A minibinder against a bacterial B12-binding domain

The surface covered by the binder was built largely from loops of the target, a bacterial B12-binding domain-containing protein, with neighboring strands and helices around them. It mixed exposed hydrophobic side chains with a glycine-rich loop and several charged groups.

Target sequence: MTTAPVRVLLSKSFIDSHDRAIKTVATALRDASMEVVLIDYETPEDVVVAALDEDVDVVGLSFMSGGQVDVTATVLDALRTRGAGDVPVVVGGTIRPFDVPALEKAGVAAVFRGGEKLSAMAETFDRLGRRRREEVARHGTR

Starting binder, a 79-residue minibinder: SNRREILDRLKKMYNDFVEIENDEELSEEEKRRKKKTAVRKMIRFLRDAIKDADPEDRRYLRRLLKYLKLQFRDILENR

Predicted complex (target, then binder):
Amino acid sequence: MTTAPVRVLLSKSFIDSHDRAIKTVATALRDASMEVVLIDYETPEDVVVAALDEDVDVVGLSFMSGGQVDVTATVLDALRTRGAGDVPVVVGGTIRPFDVPALEKAGVAAVFRGGEKLSAMAETFDRLGRRRREEVARHGTR
Amino acid sequence: SNRREILDRLKKMYNDFVEIENDEELSEEEKRRKKKTAVRKMIRFLRDAIKDADPEDRRYLRRLLKYLKLQFRDILENR
């Protein structure tokens, strides 16, 4: 085993006061030997700036009150504009079945609606992060 | 700073939204109506704060307002 840990940014809206769910996910990822940066966003740009500043491999967005499709699309578009469109975005939390097709069409790499084991979520984050690193290494910087 | 006070006030106003959501005596239609009112109060508060802000804070608060509206678009549009 030879590579640096996958680095994950997890974020939720500043207005959503419940942080136990996102902290539980963060703990599970850290237990799986990933590094986790945890922030609250005031605007979607906060997520993008943090992802670039921390050189993350994966971004996770946790939703409770709203913005599932609109905020995610904004983050994806901004990552692409900044040359970081290769960073996979995962969404979770309170996700209505109605929103899933739009999220997938926007390019979300995974959607967690509940019922998933924490270990399966961690495996998904790790796989996505390692795959991104392998693609970057093979094709150079982009 | 004034920014921190605005954010803290928005969080407190959001508590009304949470209480409405958890109220077992309200119908789904009543919850939607009351949640919409709660969000509109937050928007009105933020618009008033924008009027009083200096130029740099105003730019930030307008972005905050834009994305708060996106976050609550479904409730504002009766979806």

The binder's first and third helices made most of the contacts, spanning the target's Phe14 and Ile15, its Ser65 to Gly67 loop, and its acidic Glu42 and Asp70. Nothing was measured experimentally: all structures and binding effects were computational predictions. Each mutant carried one substitution in the template, meaning the best design up to that point.

As far as binding the target went, leucine in place of Gln71 was predicted to be detrimental. The glutamine, on the third helix, had hydrogen-bonded to the target's Ser13 and Ser65 and made a backbone hydrogen bond with Gly67. Leucine kept only the packing on Gly66, suggesting that this loop needed a polar partner.

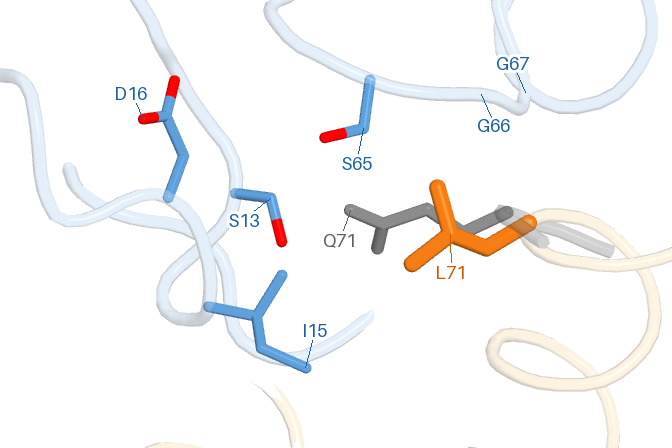
Leucine (orange) in place of Gln71 (gray), with target residues in blue, including Ser13, Ser65, Gly66 and Gly67. In every panel, a dashed line is a polar contact in that particular model; a bond that most other predictions lack is treated as absent in the text.

Carrying asparagine in place of Phe72, the binder was predicted to bind far worse than the template. The phenylalanine, also on the third helix, had rested against the target's Ser65. The mutant could not be placed on the target with confidence, so its contacts offered no explanation.

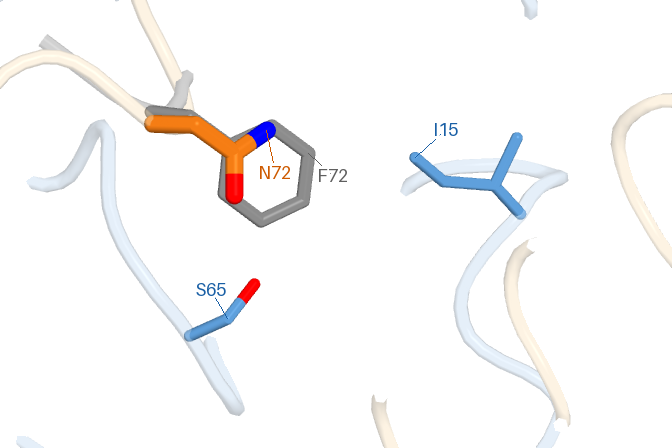
Asparagine in place of Phe72, with the target's Ile15 and Ser65.

With histidine in place of Phe72, the binder was greatly impaired in modelled binding. Histidine kept an aromatic ring but made no consistent contact with the target. The position probably needed phenylalanine's hydrophobic bulk, which neither polar replacement supplied.

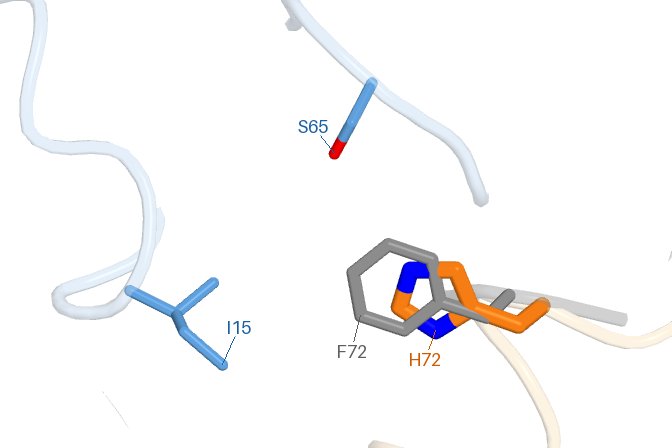
Histidine in place of Phe72, with the target's Ile15 and Ser65.

For binding the target, glutamine in place of Arg73 was computed to be detrimental. Arginine had formed a salt bridge from the third helix to the target's Asp70, whereas the shorter, uncharged glutamine hardly reached it. Losing that charge pair was the likely cost.

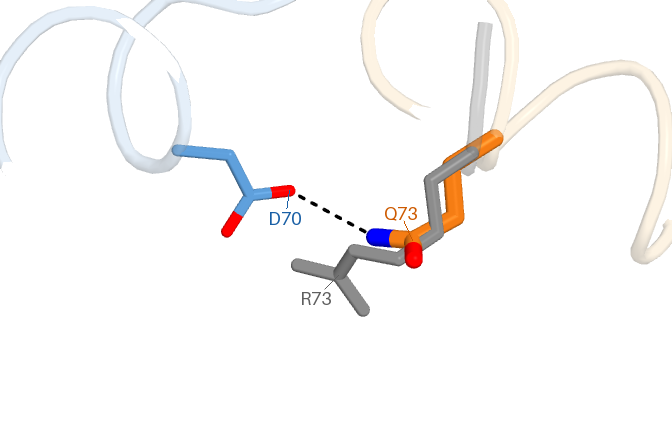
Glutamine in place of Arg73, with the target's Asp70.

Carrying lysine in place of Leu7, the binder was expected to bind about as well as the template. Like leucine, this first-helix lysine packed against the target's Phe14 and Glu42, and it added a salt bridge to Glu42. Other contacts shifted both ways, with the binder's Tyr67 leaving the target's Thr74, and gains and losses may have cancelled. The substitution was not kept.

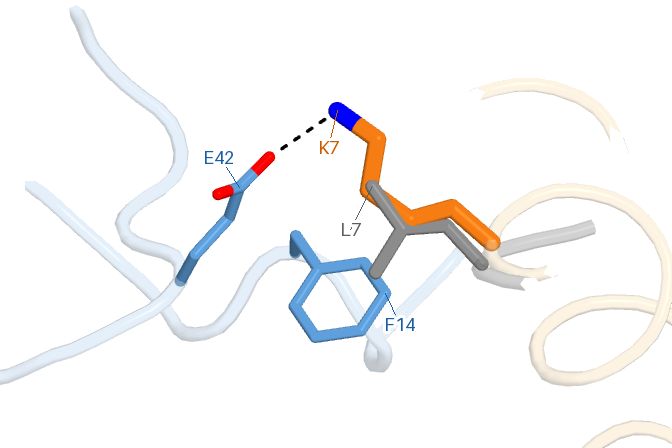
Lysine in place of Leu7, with the target's Phe14 and Glu42.

With tyrosine in place of Arg79, the binder was impaired in predicted binding. At this position, the binder's C-terminus, both side chains only grazed the target's Arg96. Packing was rearranged elsewhere, but the local contacts did not explain the decline.

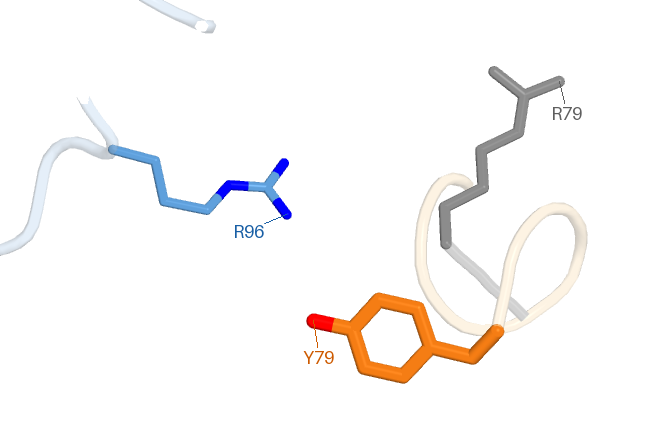
Tyrosine in place of Arg79, with the target's Arg96.

In terms of predicted binding, phenylalanine in place of Arg3 was detrimental. Near the start of the first helix, arginine had made a salt bridge with the target's Glu42. The ring scarcely met that residue and, being uncharged, presumably offered little to a carboxylate.

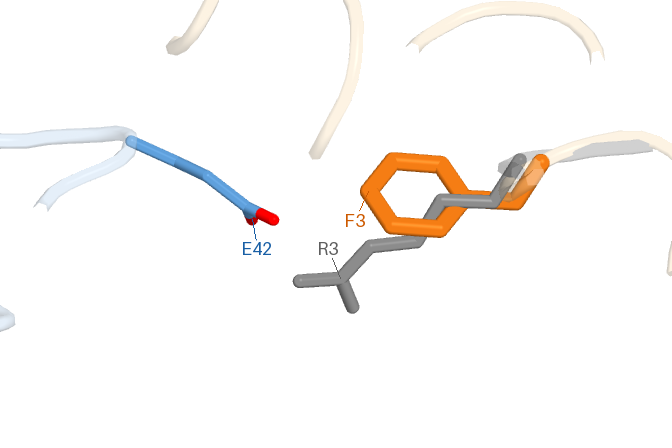
Phenylalanine in place of Arg3, with the target's Glu42.

Carrying glutamate in place of Leu70, the binder was modelled as binding worse than the template. Leucine, on the third helix, had lain against the target's Asp70. Glutamate brought a negative charge close to that aspartate, probably trading useful packing for repulsion.

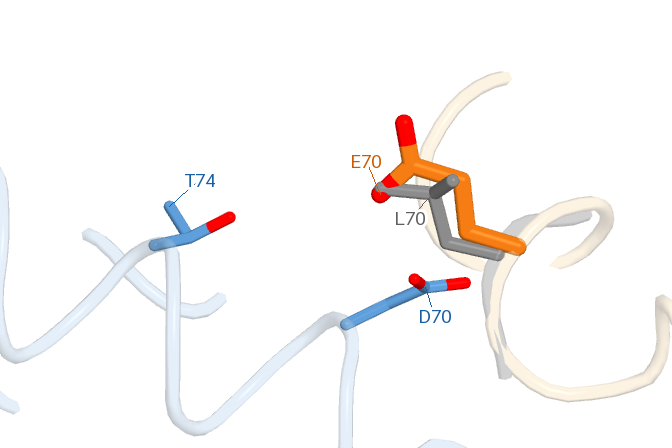
Glutamate in place of Leu70, with the target's Asp70 and Thr74.

With glutamate in place of Lys11, computed binding was impaired relative to the template. The first-helix lysine had packed on the target's Phe14, while glutamate touched Ser17 instead. Lysine's long hydrocarbon stem can cover an aromatic ring, and losing that cover may have mattered alongside the charge reversal.

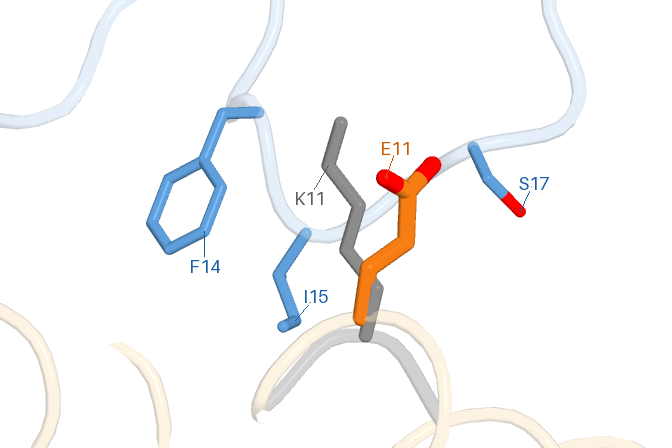
Glutamate in place of Lys11, with the target's Phe14, Ile15 and Ser17.

As far as binding went, lysine in place of Leu64 was predicted to be strongly detrimental. It retained leucine's packing from the third helix onto the target's Phe14 and Glu42, and even gained a salt bridge to Glu42. However, the binder's Leu7 lost contact with Glu42, its Lys11 with Phe14, and its Met42 with Ile15. A charge at this position probably disturbed the surrounding hydrophobic packing more than the bridge could repay.

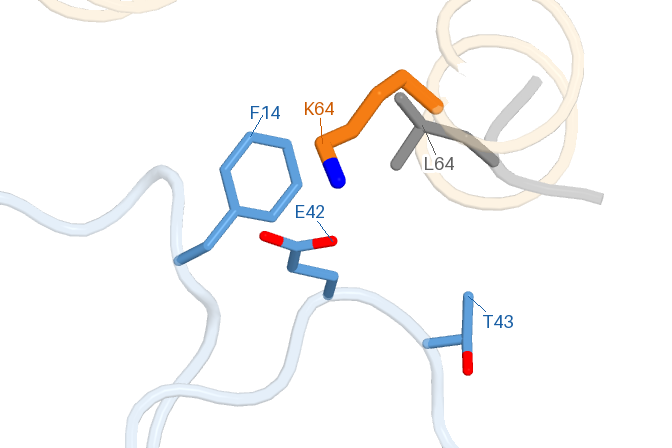
Lysine in place of Leu64, with the target's Phe14, Glu42 and Thr43.

Carrying tryptophan in place of Tyr60, the binder was expected to bind far worse than the template. Tyrosine had hydrogen-bonded from the third helix to the target's Glu42, and tryptophan both bonded to it and packed against it. That local picture did not explain the drop, although contacts changed across the interface, hinting that the larger ring altered how the binder sat.

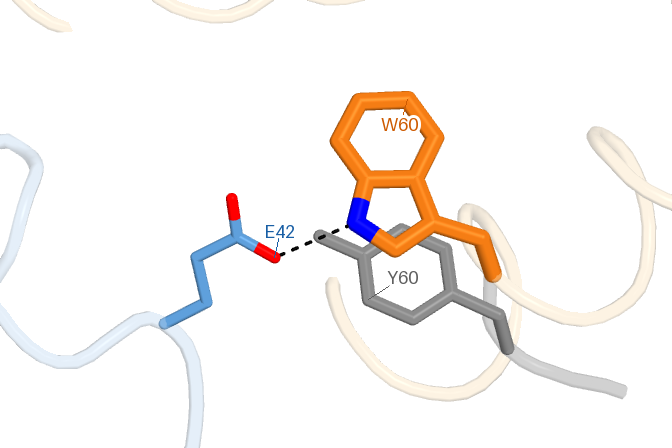
Tryptophan in place of Tyr60, with the target's Glu42.

With proline in place of Lys11, the binder was impaired in modelled binding. Proline kept the contact with the target's Phe14 and added one with Ile15. It lacks the backbone NH needed within a helix, however, so strain in the first helix may have outweighed the packing.

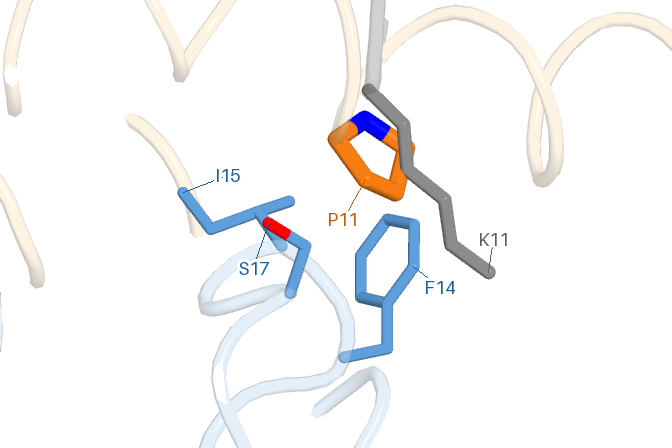
Proline in place of Lys11, with the target's Phe14, Ile15 and Ser17.

For binding the target, phenylalanine in place of Leu7 was computed to be detrimental. Both side chains packed against the target's Phe14 and Glu42, so the contacts gave no clear reason. The rigid ring may have fitted less comfortably than leucine or lysine.

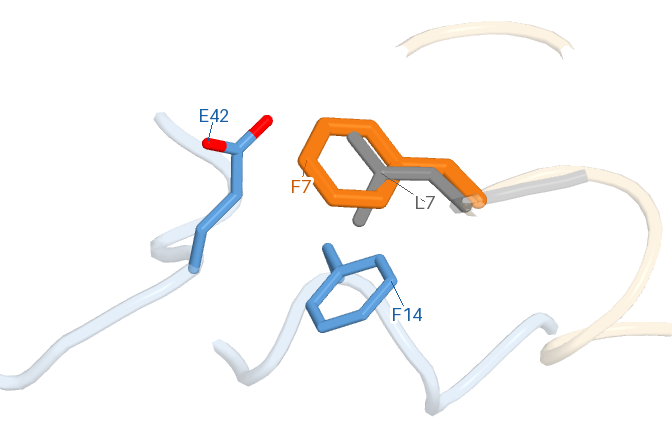
Phenylalanine in place of Leu7, with the target's Phe14 and Glu42.

Carrying phenylalanine in place of Leu10, the binder was predicted to bind far worse than the template. The first-helix leucine had only brushed the target's Phe14 and Ile15, and the ring packed against both. Meanwhile the binder's Leu7 and Leu64 came away from Glu42, and its Met42 from Ile15, as though the extra bulk had wedged the surfaces apart.

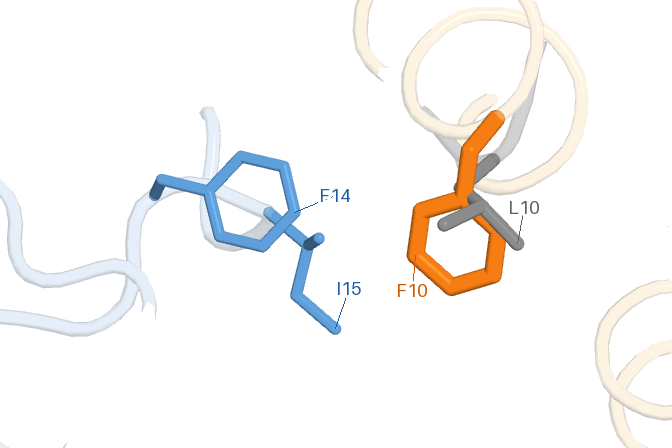
Phenylalanine in place of Leu10, with the target's Phe14 and Ile15.

With histidine in place of Gln71, the binder was improved in predicted binding. Histidine gave up glutamine's hydrogen bond to the target's Ser13, but bonded to the backbone of Ser65 and Gly66, kept the backbone link to Gly67, and packed against Ile15 and both glycines. Glycines leave their backbone accessible, which probably suited a flat ring able to hydrogen-bond, something leucine could not offer.

The binder also shifted on the target. Its Lys11 gained contact with Ile15 and its Tyr14 with Asp16 and the Ser65 backbone, while its Leu7 left Glu42, its Met42 left Ile15, and its Tyr67 left Thr74. This mutant became the template.

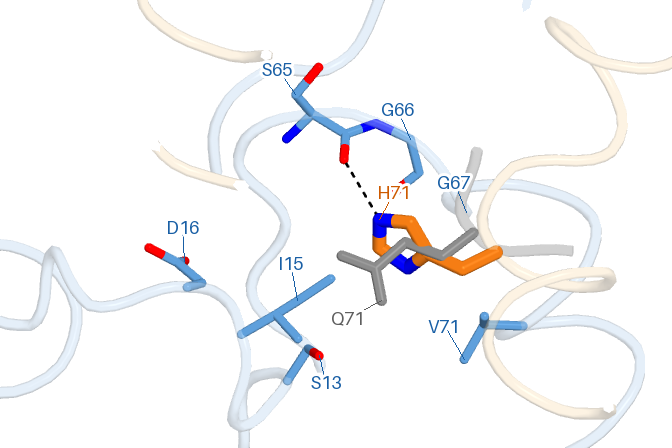
Histidine in place of Gln71, with target residues including Ser13, Ile15, Ser65, Gly66 and Gly67.

In terms of modelled binding, phenylalanine in place of Tyr67 was strongly detrimental. In the new template, this third-helix tyrosine had hydrogen-bonded to the target's Ser13 and packed against Phe14, Tyr41, Thr43 and Pro44. Without the hydroxyl, the Ser13 bond and Phe14 contact disappeared, as did some packing by the binder's Leu10, Leu64 and Leu68. The hydroxyl appeared to anchor the ring and its neighbors.

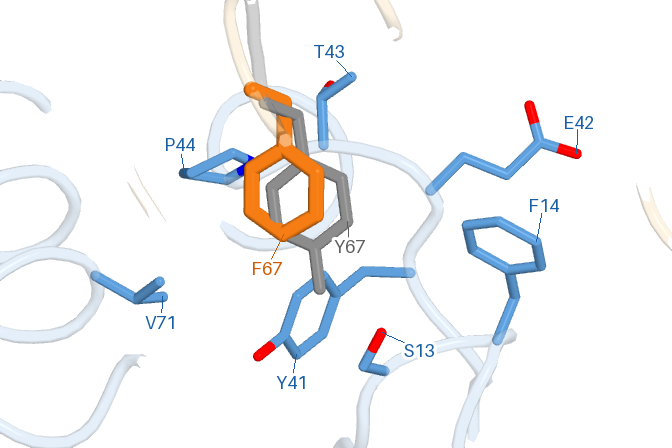
Phenylalanine in place of Tyr67, with target residues including Ser13, Phe14, Tyr41, Thr43 and Pro44.

Carrying tyrosine in place of Arg73, the binder was expected to bind far worse than the template. Arginine had both packed against the target's Asp70 and formed a salt bridge with it. Tyrosine made little contact there, and the binder's Lys11 and Tyr14 lost the contacts gained with His71. As with glutamine, the missing positive charge was a likely cause.

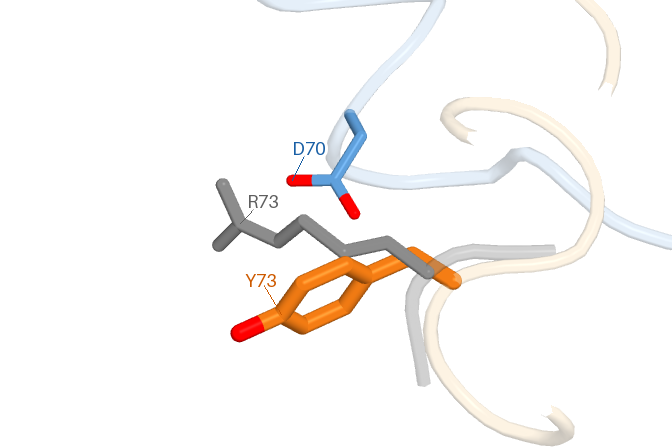
Tyrosine in place of Arg73, with the target's Asp70.

With proline in place of Phe72, computed binding was greatly impaired. In this template the phenylalanine had packed on the target's Ile15, and no reliable placement emerged for the mutant. Proline removed the large hydrophobic ring and may also have distorted the third helix.

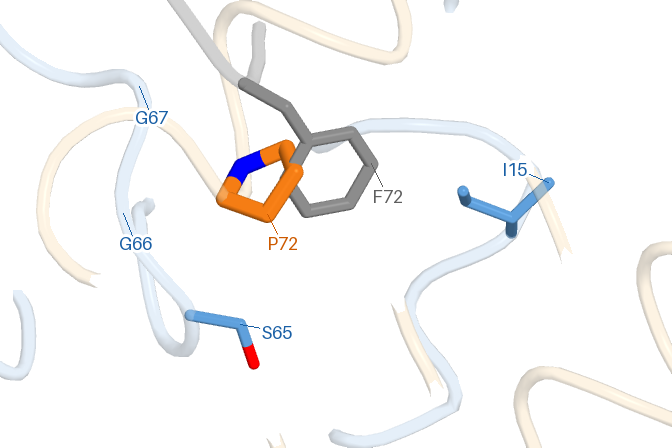
Proline in place of Phe72, with the target's Ile15, Ser65, Gly66 and Gly67.

As far as binding the target went, lysine in place of Leu7, now alongside His71, was predicted to be beneficial. Leucine had been touching only the target's Phe14; lysine preserved that packing and added a salt bridge to Glu42. The same substitution had been neutral earlier, when leucine still reached Glu42, so its value plausibly came from restoring a contact lost in the shift. It was carried forward.

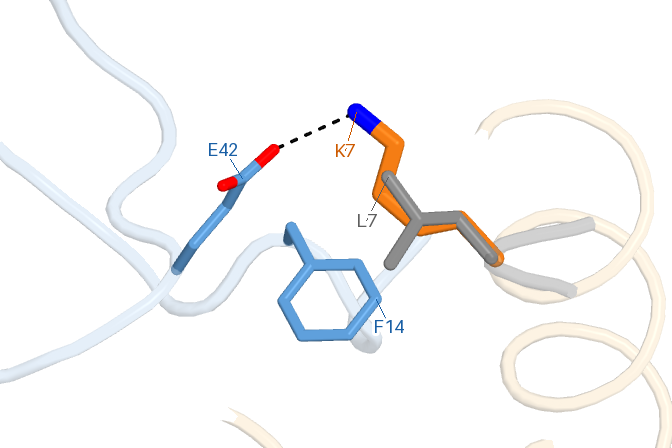
Lysine in place of Leu7 in the His71 template, with the target's Phe14 and Glu42.

The best design overall therefore combined Lys7 and His71. It was predicted to bind far better than the starting binder, and its interface was modelled with confidence.

Final binder sequence: SNRREIKDRLKKMYNDFVEIENDEELSEEEKRRKKKTAVRKMIRFLRDAIKDADPEDRRYLRRLLKYLKLHFRDILENR

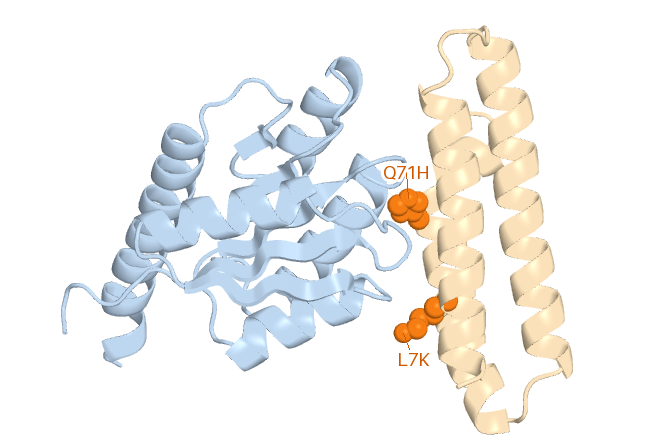
The whole final complex, with the target in pale blue, the binder in pale orange and the substituted side chains, Lys7 and His71, as orange spheres.

Taken together, the predictions favored close-fitting cover for the target's Phe14 and Ile15, supplied by the binder's Leu10, Leu64 and Phe72 and the stem of Lys11. They favored a polar ring, histidine, at binder position 71 against the target's Ser65 to Gly67 loop, and tyrosine at position 67 with its hydroxyl directed to the target's Ser13. Around the target's Glu42, they preferred the binder's Arg3 and Tyr60, joined by Lys7 once His71 was present. At the target's Asp70, they preferred the binder's Arg73 for charge and Leu70 for packing.

The changes to avoid, by the same predictions, were extra aromatic bulk at binder positions 7, 10 and 60, proline at helical positions 11 and 72, polar side chains at 72, acids at 11 and 70, and lysine at 64. Replacing the terminal Arg79 with tyrosine was also disfavored. A new contact was not enough in itself: it had to suit the target's local chemistry and the fit of the rest of the interface.